Researcher: The target is a metal-dependent hydrolase of the endonuclease/exonuclease/phosphatase family, from Halobacteria: MTEPSETTTRSETSDDAPRTDGGTVDDRGDDVGTADTVRVMTFNVRYDTAEDGDLAWPNRKEHVASVIRFHRPDVVGLQEPLEHQLDYLREQLPAYDWVGVGRIDGEAEGEHGPVGFRRDRFTLRDHNTFWLSETPHVTGSKHPEASYPRMATWVELHDERAGATFVACNTHFEHRSARAREESAHLLRRRLTDVAGDLPTVVVGDLNCTEDDPPYRVLTAVEGDGRRLYDAQYHAIYGHHGPTLTFNRFDGETKKIDYVFVTEDASAVQHAVVADHWDGEPPSDHAPVVADVRFTN

The starting design is a 75-residue minibinder: KLSEEELEEYKEKYEEDKDIIKELAPDLDLDDYDIYIYDPIPSEEGNLFILYAFLKKGADDEDDPDNWVSVIFKV

Predicted starting complex, target first:
């Protein structure tokens, strides 16, 4: 059966109330893949450890590259790649430029937290990394209760296609200490003002916490230092696509701990958790999260 | 928070590391800086890294990265 018209019959809403979820669809809003949208992905790729056995990086690295290539993010934040994992991904994904450092020495050592972006679309205006600690500009510093140094890497990108400038920030919060995570959220929210000023901003990453936990509440609260963030899952015009849980442990149990957040002046269009697997085998113990975002309002 | 015994161990470790610090930061004049000592940093591969940071004495902005020098090395 063929329907000759658009998916909705109404071209405008009848009320003034702003929409805070994926509710009313404008007649002109039936194209989610416009030239002005930026596809943002966050993906914890699981670091390379022989303890993973058959699920170790050498056995799944092609699936990781395939997921990124197939879904074609314009900007991607990765968590947990060691230098050799990132080297492989750079080689397999030649359309991207990357910024980022190893969390231990600000060079190669430890997990990286890079931001990749399409070189044919964006001009890099500025970037840096800071550590989630009491001394954020000291490379390798960590919160006293953290097991490892944790960091945030940000880029300021000019979108040559849309004519807009925005900030993208990638982070990976502490996995053991709830206090370290909460203090990291306060620090991140405060520093984004210094980093981004009034620019629209997207923040991605593995927060190691659910929506019921303080770090999420700190980032999304009306009150607090710095600019409020909005979870793209709940603020996308067309809503969420696919499963809602992001951490699969390779063996099933899941929770939502991976996020895409935007500032108020960035418009989320749609949001998804990528459920790709190879005959039941996922590419990582986390699923990618993807959101389409407009930074021109 | 460090105990008095832990702090003394850090001071002794710093004295042992002075030659490495001078090699890695040959232009650093230790008399001009306050020393920050961090817990050892484990890597995913089981290595241990030592971090020292130095804040220029009299700095008017501790949030300015130009006022800091850091040295990190594998044990």
């Amino acid at each position: 059966m063929t329907e000759p018209s658009e998916t909705t019959t109404r071209s405008e809403t009848s009320d003034d109330a702003p929409r805070t979820d994926g509710g009313t669809v404008d007649d002109r809003g039936d194209d989610v893949g416009t030239a002005d949208t930026v596809r943002v992905m966050t993906f914890n790729v699981r670091y390379d450890t022989a303890e993973d056995g058959d699920l170790a990086w050498p056995n799944r690295k092609e699936h990781v590259a395939s997921v990124i290539r197939f879904h074609r993010p314009d900007v991607v934040g990765l968590q947990e790649p060691l230098e050799h994992q990132l080297d492989y991904l750079r080689e397999q994904l030649p359309a991207y430029d990357w910024v980022g450092v190893g969390r231990i020495d600000g060079e190669a050592e430890g997990e990286h937290g890079p931001v990749g972006f399409r070189r044919d679309r964006f001009t890099l205006r500025d970037h840096n990394t800071f550590w989630l600690s009491e001394t954020p500009h000291v490379t390798g510093s960590k919160h006293p209760e953290a097991s490892y140094p944790r960091m945030a890497t940000w880029v300021e990108l000019h979108d040559e296609r849309a004519g807009a400038t925005f900030v993208a920030c990638n982070t990976h919060f502490e996995h053991r200490s709830a206090r370290a995570r909460e203090e990291s959220a306060h620090l991140l929210r405060r520093r984004l003002t210094d980093v981004a000023g009034d620019l629209p901003t997207v923040v991605v990453g593995d927060l190691n916490c659910t929506e019921d936990d303080p770090p999420y509440r700190v980032l999304t609260a009306v009150e607090g230092d710095g600019r409020r963030l909005y979870d793209a899952q709940y603020h996308a015009i067309y809503g969420h696509h696919g499963p809602t849980l992001t951490f699969n442990r390779f063996d099933g149990e899941t929770k939502k701990i991976d996020y895409v957040f935007v500032t108020e002046d960035a418009s989320a269009v749609q949001h998804a958790v990528v459920a790709d697997h190879w005959d039941g085998e996922p590419p990582s113990d986390h699923a990618p999260v993807v959101a389409d975002v407009r930074f021109t309002n | 928070k460090l105990s008095e015994e832990e702090l003394e161990e850090y001071k002794e470790k710093y004295e042992e590391d002075k030659d490495i610090i001078k090699e890695l930061a040959p232009d650093l004049d230790l008399d001009d800086y306050d020393i920050y000592i961090y817990d050892p940093i484990p890597s995913e591969e089981g290595n241990l890294f030592i971090l020292y940071a130095f804040l220029k004495k009299g700095a008017d902005d501790e949030d300015d990265p130009d006022n800091w020098v850091s040295v990190i090395f594998k044990v």

Where do they meet?

Modeller: On a patch of target loops. The binder's strands lie against Ile104, Val138, Ser141 and their neighbours, while one binder loop reaches Tyr47, Arg103 and the acidic Glu109 and Glu111. Every structure and binding effect here comes from prediction, not measurement. Each step is compared with the parent sequence, the best design up to that point.

Researcher: What does E44G do in that binder loop?

Modeller: Computed binding goes down sharply. Glu44 forms a salt bridge with the target's Arg103, hydrogen-bonds to the backbone of Glu111 and rests against Tyr47. With glycine, the binder has no reliably predicted placement. Losing the side chain and loosening the loop probably removes an anchor, one worth having despite the nearby negative charge of Glu111.

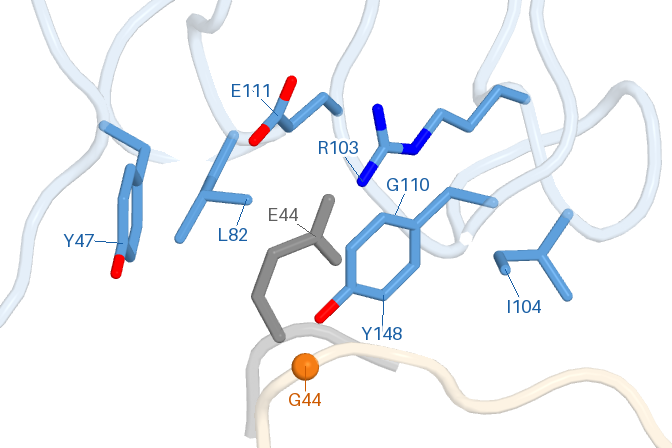
E44G near target Tyr47, Arg103 and Glu111, with the old side chain gray, the new one orange and the target's residues blue. Throughout, dashed lines are the polar contacts of just the one model drawn; the description keeps to bonds found in a majority of the models.

Researcher: And L51W, on the second strand?

Modeller: It ranks far worse. Leu51 sits against the target's Val138 and Ser141, and with tryptophan the prediction cannot settle on a complex. The large ring may not fit the space that leucine fills.

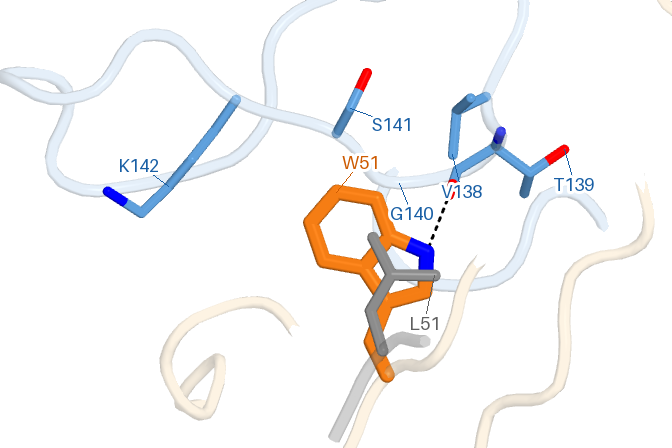
L51W beside the target loop from Val138 to Lys142.

Researcher: How does S43T fare, on the first strand?

Modeller: It underperforms in silico. Serine only grazes the target's Ile104 and Tyr148, and threonine likewise grazes Glu109 and Tyr148. The neighbours change more: Glu44 gains contact with Tyr148 but loses its backbone hydrogen bond, Ile41 leaves Ile104, and Pro42 loses its packing against Tyr148. Threonine's branching close to the backbone may shift this stretch.

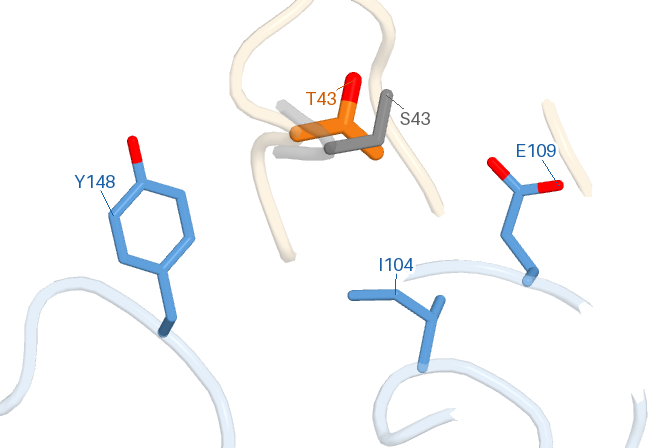
S43T with target Ile104, Glu109 and Tyr148.

Researcher: What about P40E, on the same strand?

Modeller: Predicted binding is greatly improved, and this becomes the parent sequence. Neither proline nor glutamate holds a steady contact with the target, so the effect looks indirect. The binder's Asp39 gains a salt bridge with Lys142, and Ile37 settles against Thr135, while Tyr38 gives up its hydrogen bond to Thr135 and its contacts with Val138 and Ser141. Proline restricts the backbone and lacks an amide hydrogen, so replacing it plausibly lets the strand realign.

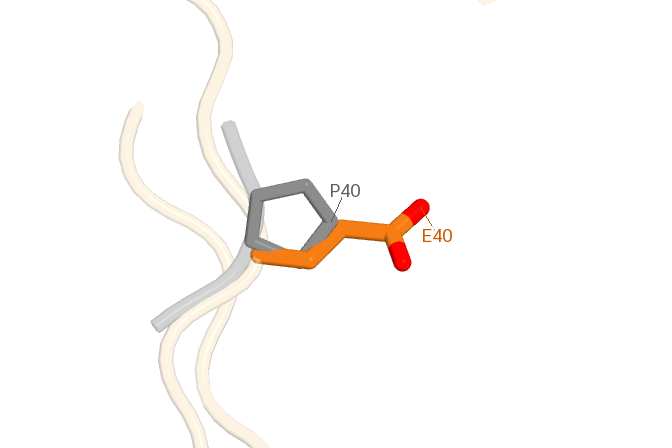
P40E, with no target residue near enough to be drawn.

Researcher: What does L51W do now that Glu40 is present?

Modeller: It is again predicted to be severely damaging. This time tryptophan keeps leucine's partners, Val138 and Ser141, adds Gly140 and hydrogen-bonds to the Thr139 backbone. The binder's Ser43 and Glu45 also gain hydrogen bonds. However, Ile37 loses Thr135, Ala53 loses Val138 and Ile72 loses Ile104. The ring seems to make its own contacts at the expense of packing across the sheet.

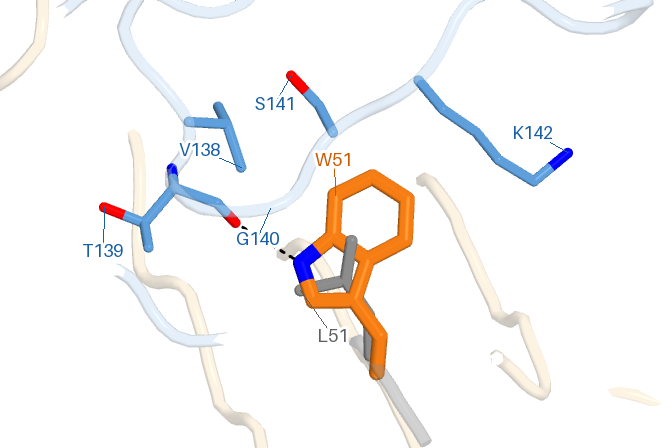
L51W in the Glu40 background, with target Val138, Thr139, Gly140 and Ser141.

Researcher: What happens with S43D?

Modeller: Predicted binding is essentially unchanged, so serine stays. Ser43 only brushes the target's Ile104. Aspartate puts a negative charge near Glu109, but the binder's Glu45 is no longer close to that residue, so one repulsion may simply replace another.

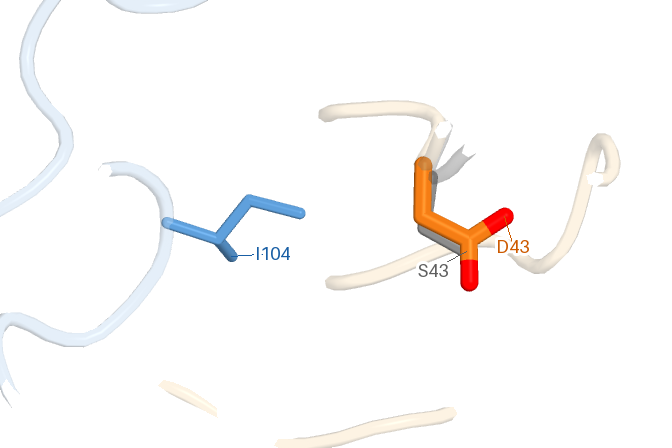
S43D next to target Ile104.

Researcher: And D63E, in another binder loop?

Modeller: It ranks about the same and is not kept. Either acid makes only glancing contact with the target's His137, so the extra length probably matters little at this edge. Elsewhere, Glu44 picks up contact with Leu82, to no evident benefit.

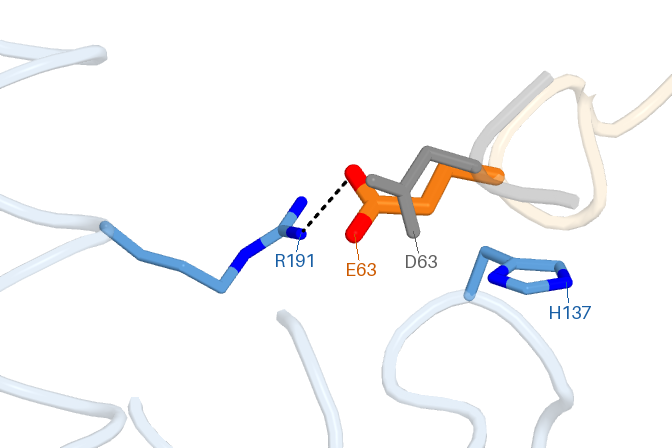
D63E with target His137 and Arg191.

Researcher: What comes of E45F?

Modeller: It is predicted to be tolerated, with no real gain, and the parent sequence stands. Glu45 lies near the like-charged Glu109 of the target, whereas phenylalanine lies against Tyr47 and Leu82. Trading repulsion for hydrophobic contact sounds helpful, and the contacts do not explain why it makes no difference.

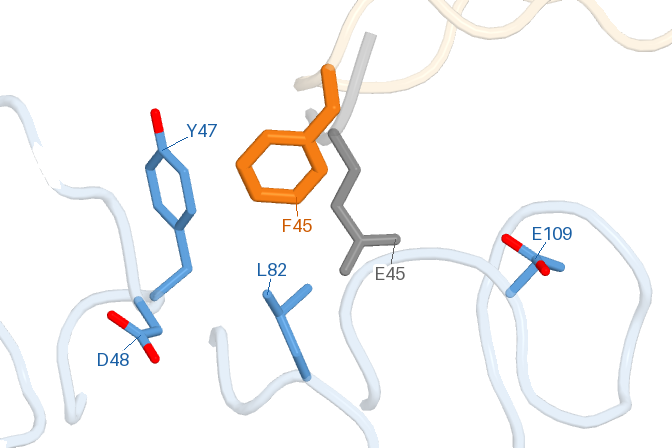
E45F with target Tyr47, Asp48, Leu82 and Glu109.

Researcher: How does L51R compare?

Modeller: Computed binding drops steeply. Arginine touches Gly140 in place of leucine's Val138 and Ser141, and the salt bridge from the binder's Asp39 to Lys142 disappears. A long, charged side chain seems a poor match for a spot beside a nonpolar valine.

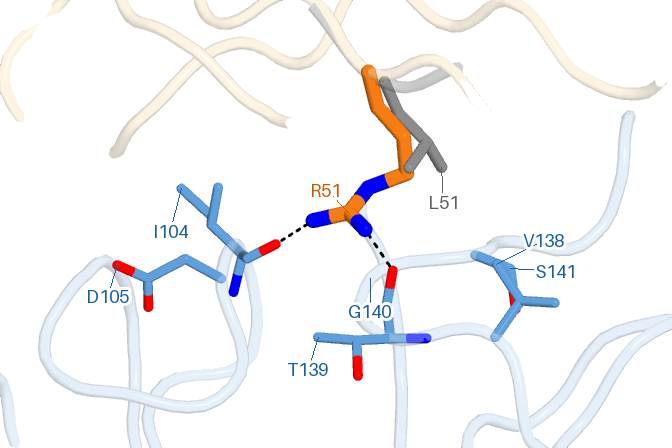
L51R with target Ile104 and the loop from Val138 to Ser141.

Researcher: What about W68F, on the third strand?

Modeller: The ranking hardly moves, and tryptophan is retained. Trp68 covers the target's Thr135 and Val138, while phenylalanine rests on His137. The binder's Ala53 loses Val138, and Glu44 gains Leu82. This position apparently accepts either aromatic ring.

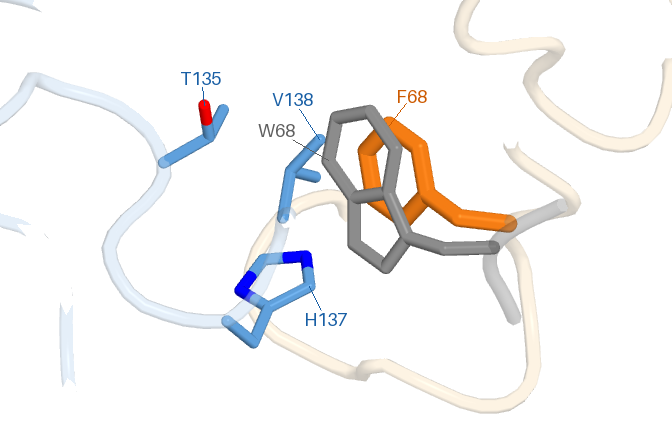
W68F with target Thr135, His137 and Val138.

Researcher: And the substitution L51D?

Modeller: It underperforms heavily in silico. Leucine's packing gives way to faint contact with Thr139, Gly140 and Ser141. The Asp39 salt bridge is lost again, though Glu44 reaches Leu82. Aspartate is short and costly to take out of water. Together with tryptophan and arginine, it suggests that this spot needs a nonpolar side chain of moderate size.

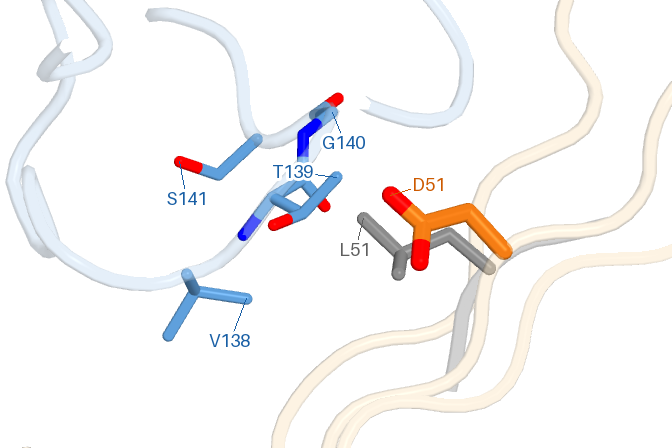
L51D beside target Val138, Thr139, Gly140 and Ser141.

Researcher: What does P42V do on the first strand?

Modeller: Predicted binding is reduced. In this parent sequence Pro42 just skims the target's Ile104 and Tyr148, and valine skims only Tyr148. So small a change in contact explains little. Proline's rigidity may help position the loop carrying Glu44, so the result at position 40 need not extend to other prolines.

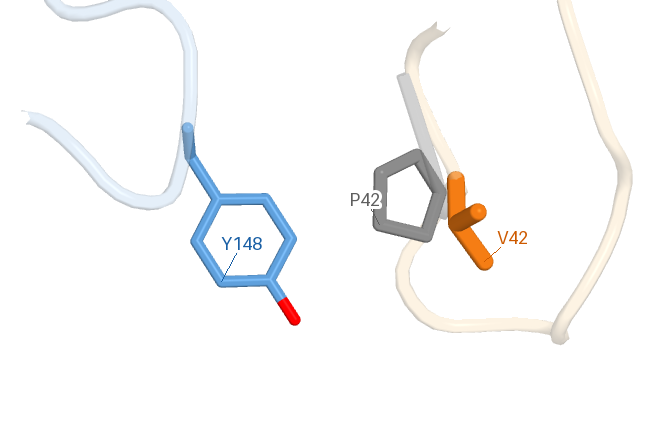
P42V next to target Tyr148.

Researcher: And I41L, next door?

Modeller: It is predicted to be advantageous and becomes the parent sequence. Leucine keeps isoleucine's contacts with the target's Ile104 and Pro149 and also reaches Gly140 and Lys142. The binder's Ser43 now touches and hydrogen-bonds to Glu109, and Glu44 meets Leu82, although Ile72 loses Ile104. Leucine is the same size but branches farther from the backbone, which probably fits it better between these target loops.

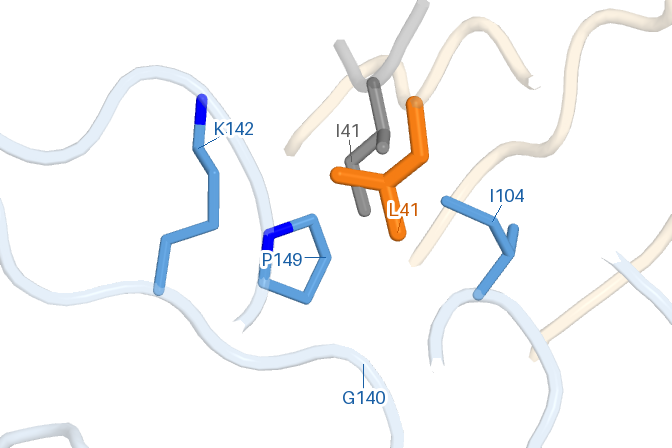
I41L among target Ile104, Gly140, Lys142 and Pro149.

Researcher: What does L41Y do from there?

Modeller: It ranks much worse, so leucine stays. Tyrosine still touches Ile104 and Pro149 and hydrogen-bonds to the Gly140 backbone, but loses leucine's packing on Gly140 and Lys142. Farther along the binder, Glu45 loses its contact with Glu109 and its hydrogen bond to the Gly110 backbone, and Asn47 loses its hydrogen bond to Glu109. New contacts from Glu44 to Gly110 and Ile72 to Thr139 do not compensate. The larger ring probably shifts how the binder sits.

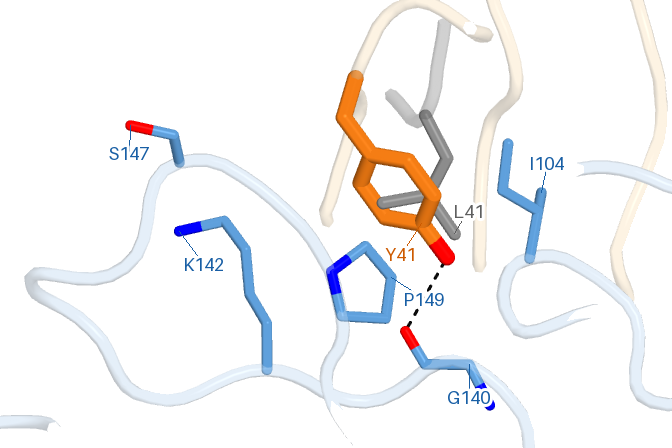
L41Y with target Ile104, Gly140, Lys142, Ser147 and Pro149.

Researcher: Which design comes out best overall?

Modeller: The one carrying P40E+I41L, which ranks far better than the start and has a confidently predicted interface: KLSEEELEEYKEKYEEDKDIIKELAPDLDLDDYDIYIYDELPSEEGNLFILYAFLKKGADDEDDPDNWVSVIFKV

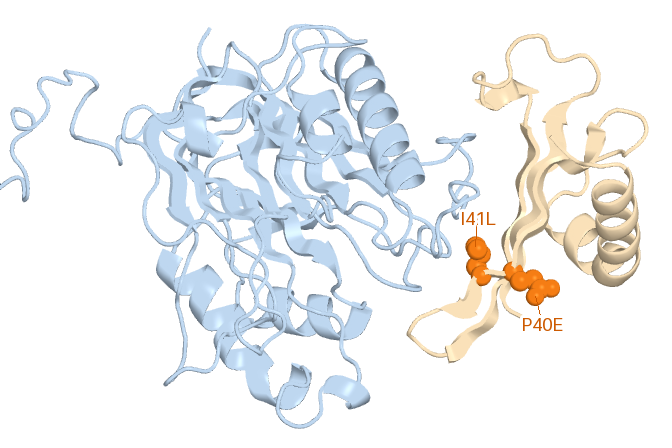
The final complex, with the target pale blue, the binder pale orange and the side chains that differ from the start as orange spheres.

Researcher: So what does this target want from a binder?

Modeller: The predictions favor medium-sized aliphatic side chains at the centre: Leu41 against the target's Ile104 and Pro149, and Leu51 against Val138 and Ser141. The binder's Phe49 adds packing on Ile104, and either tryptophan or phenylalanine serves at position 68, near His137.

Around that core, they favor acids facing the target's basic residues, with Glu44 at Arg103 and Asp39 at Lys142. In the best design, the binder's Ser43 and Asn47 also hydrogen-bond to Glu109. Glutamate is preferred to proline at position 40, apparently for the strand's sake, while positions 45 and 63 accept the substitutions tried without gain.

The predictions argue against glycine at 44, bulky rings at 41 or 51, charge at 51, valine at 42 and threonine at 43. At the central positions, an extra hydrogen bond does not appear to make up for a side chain that is too large.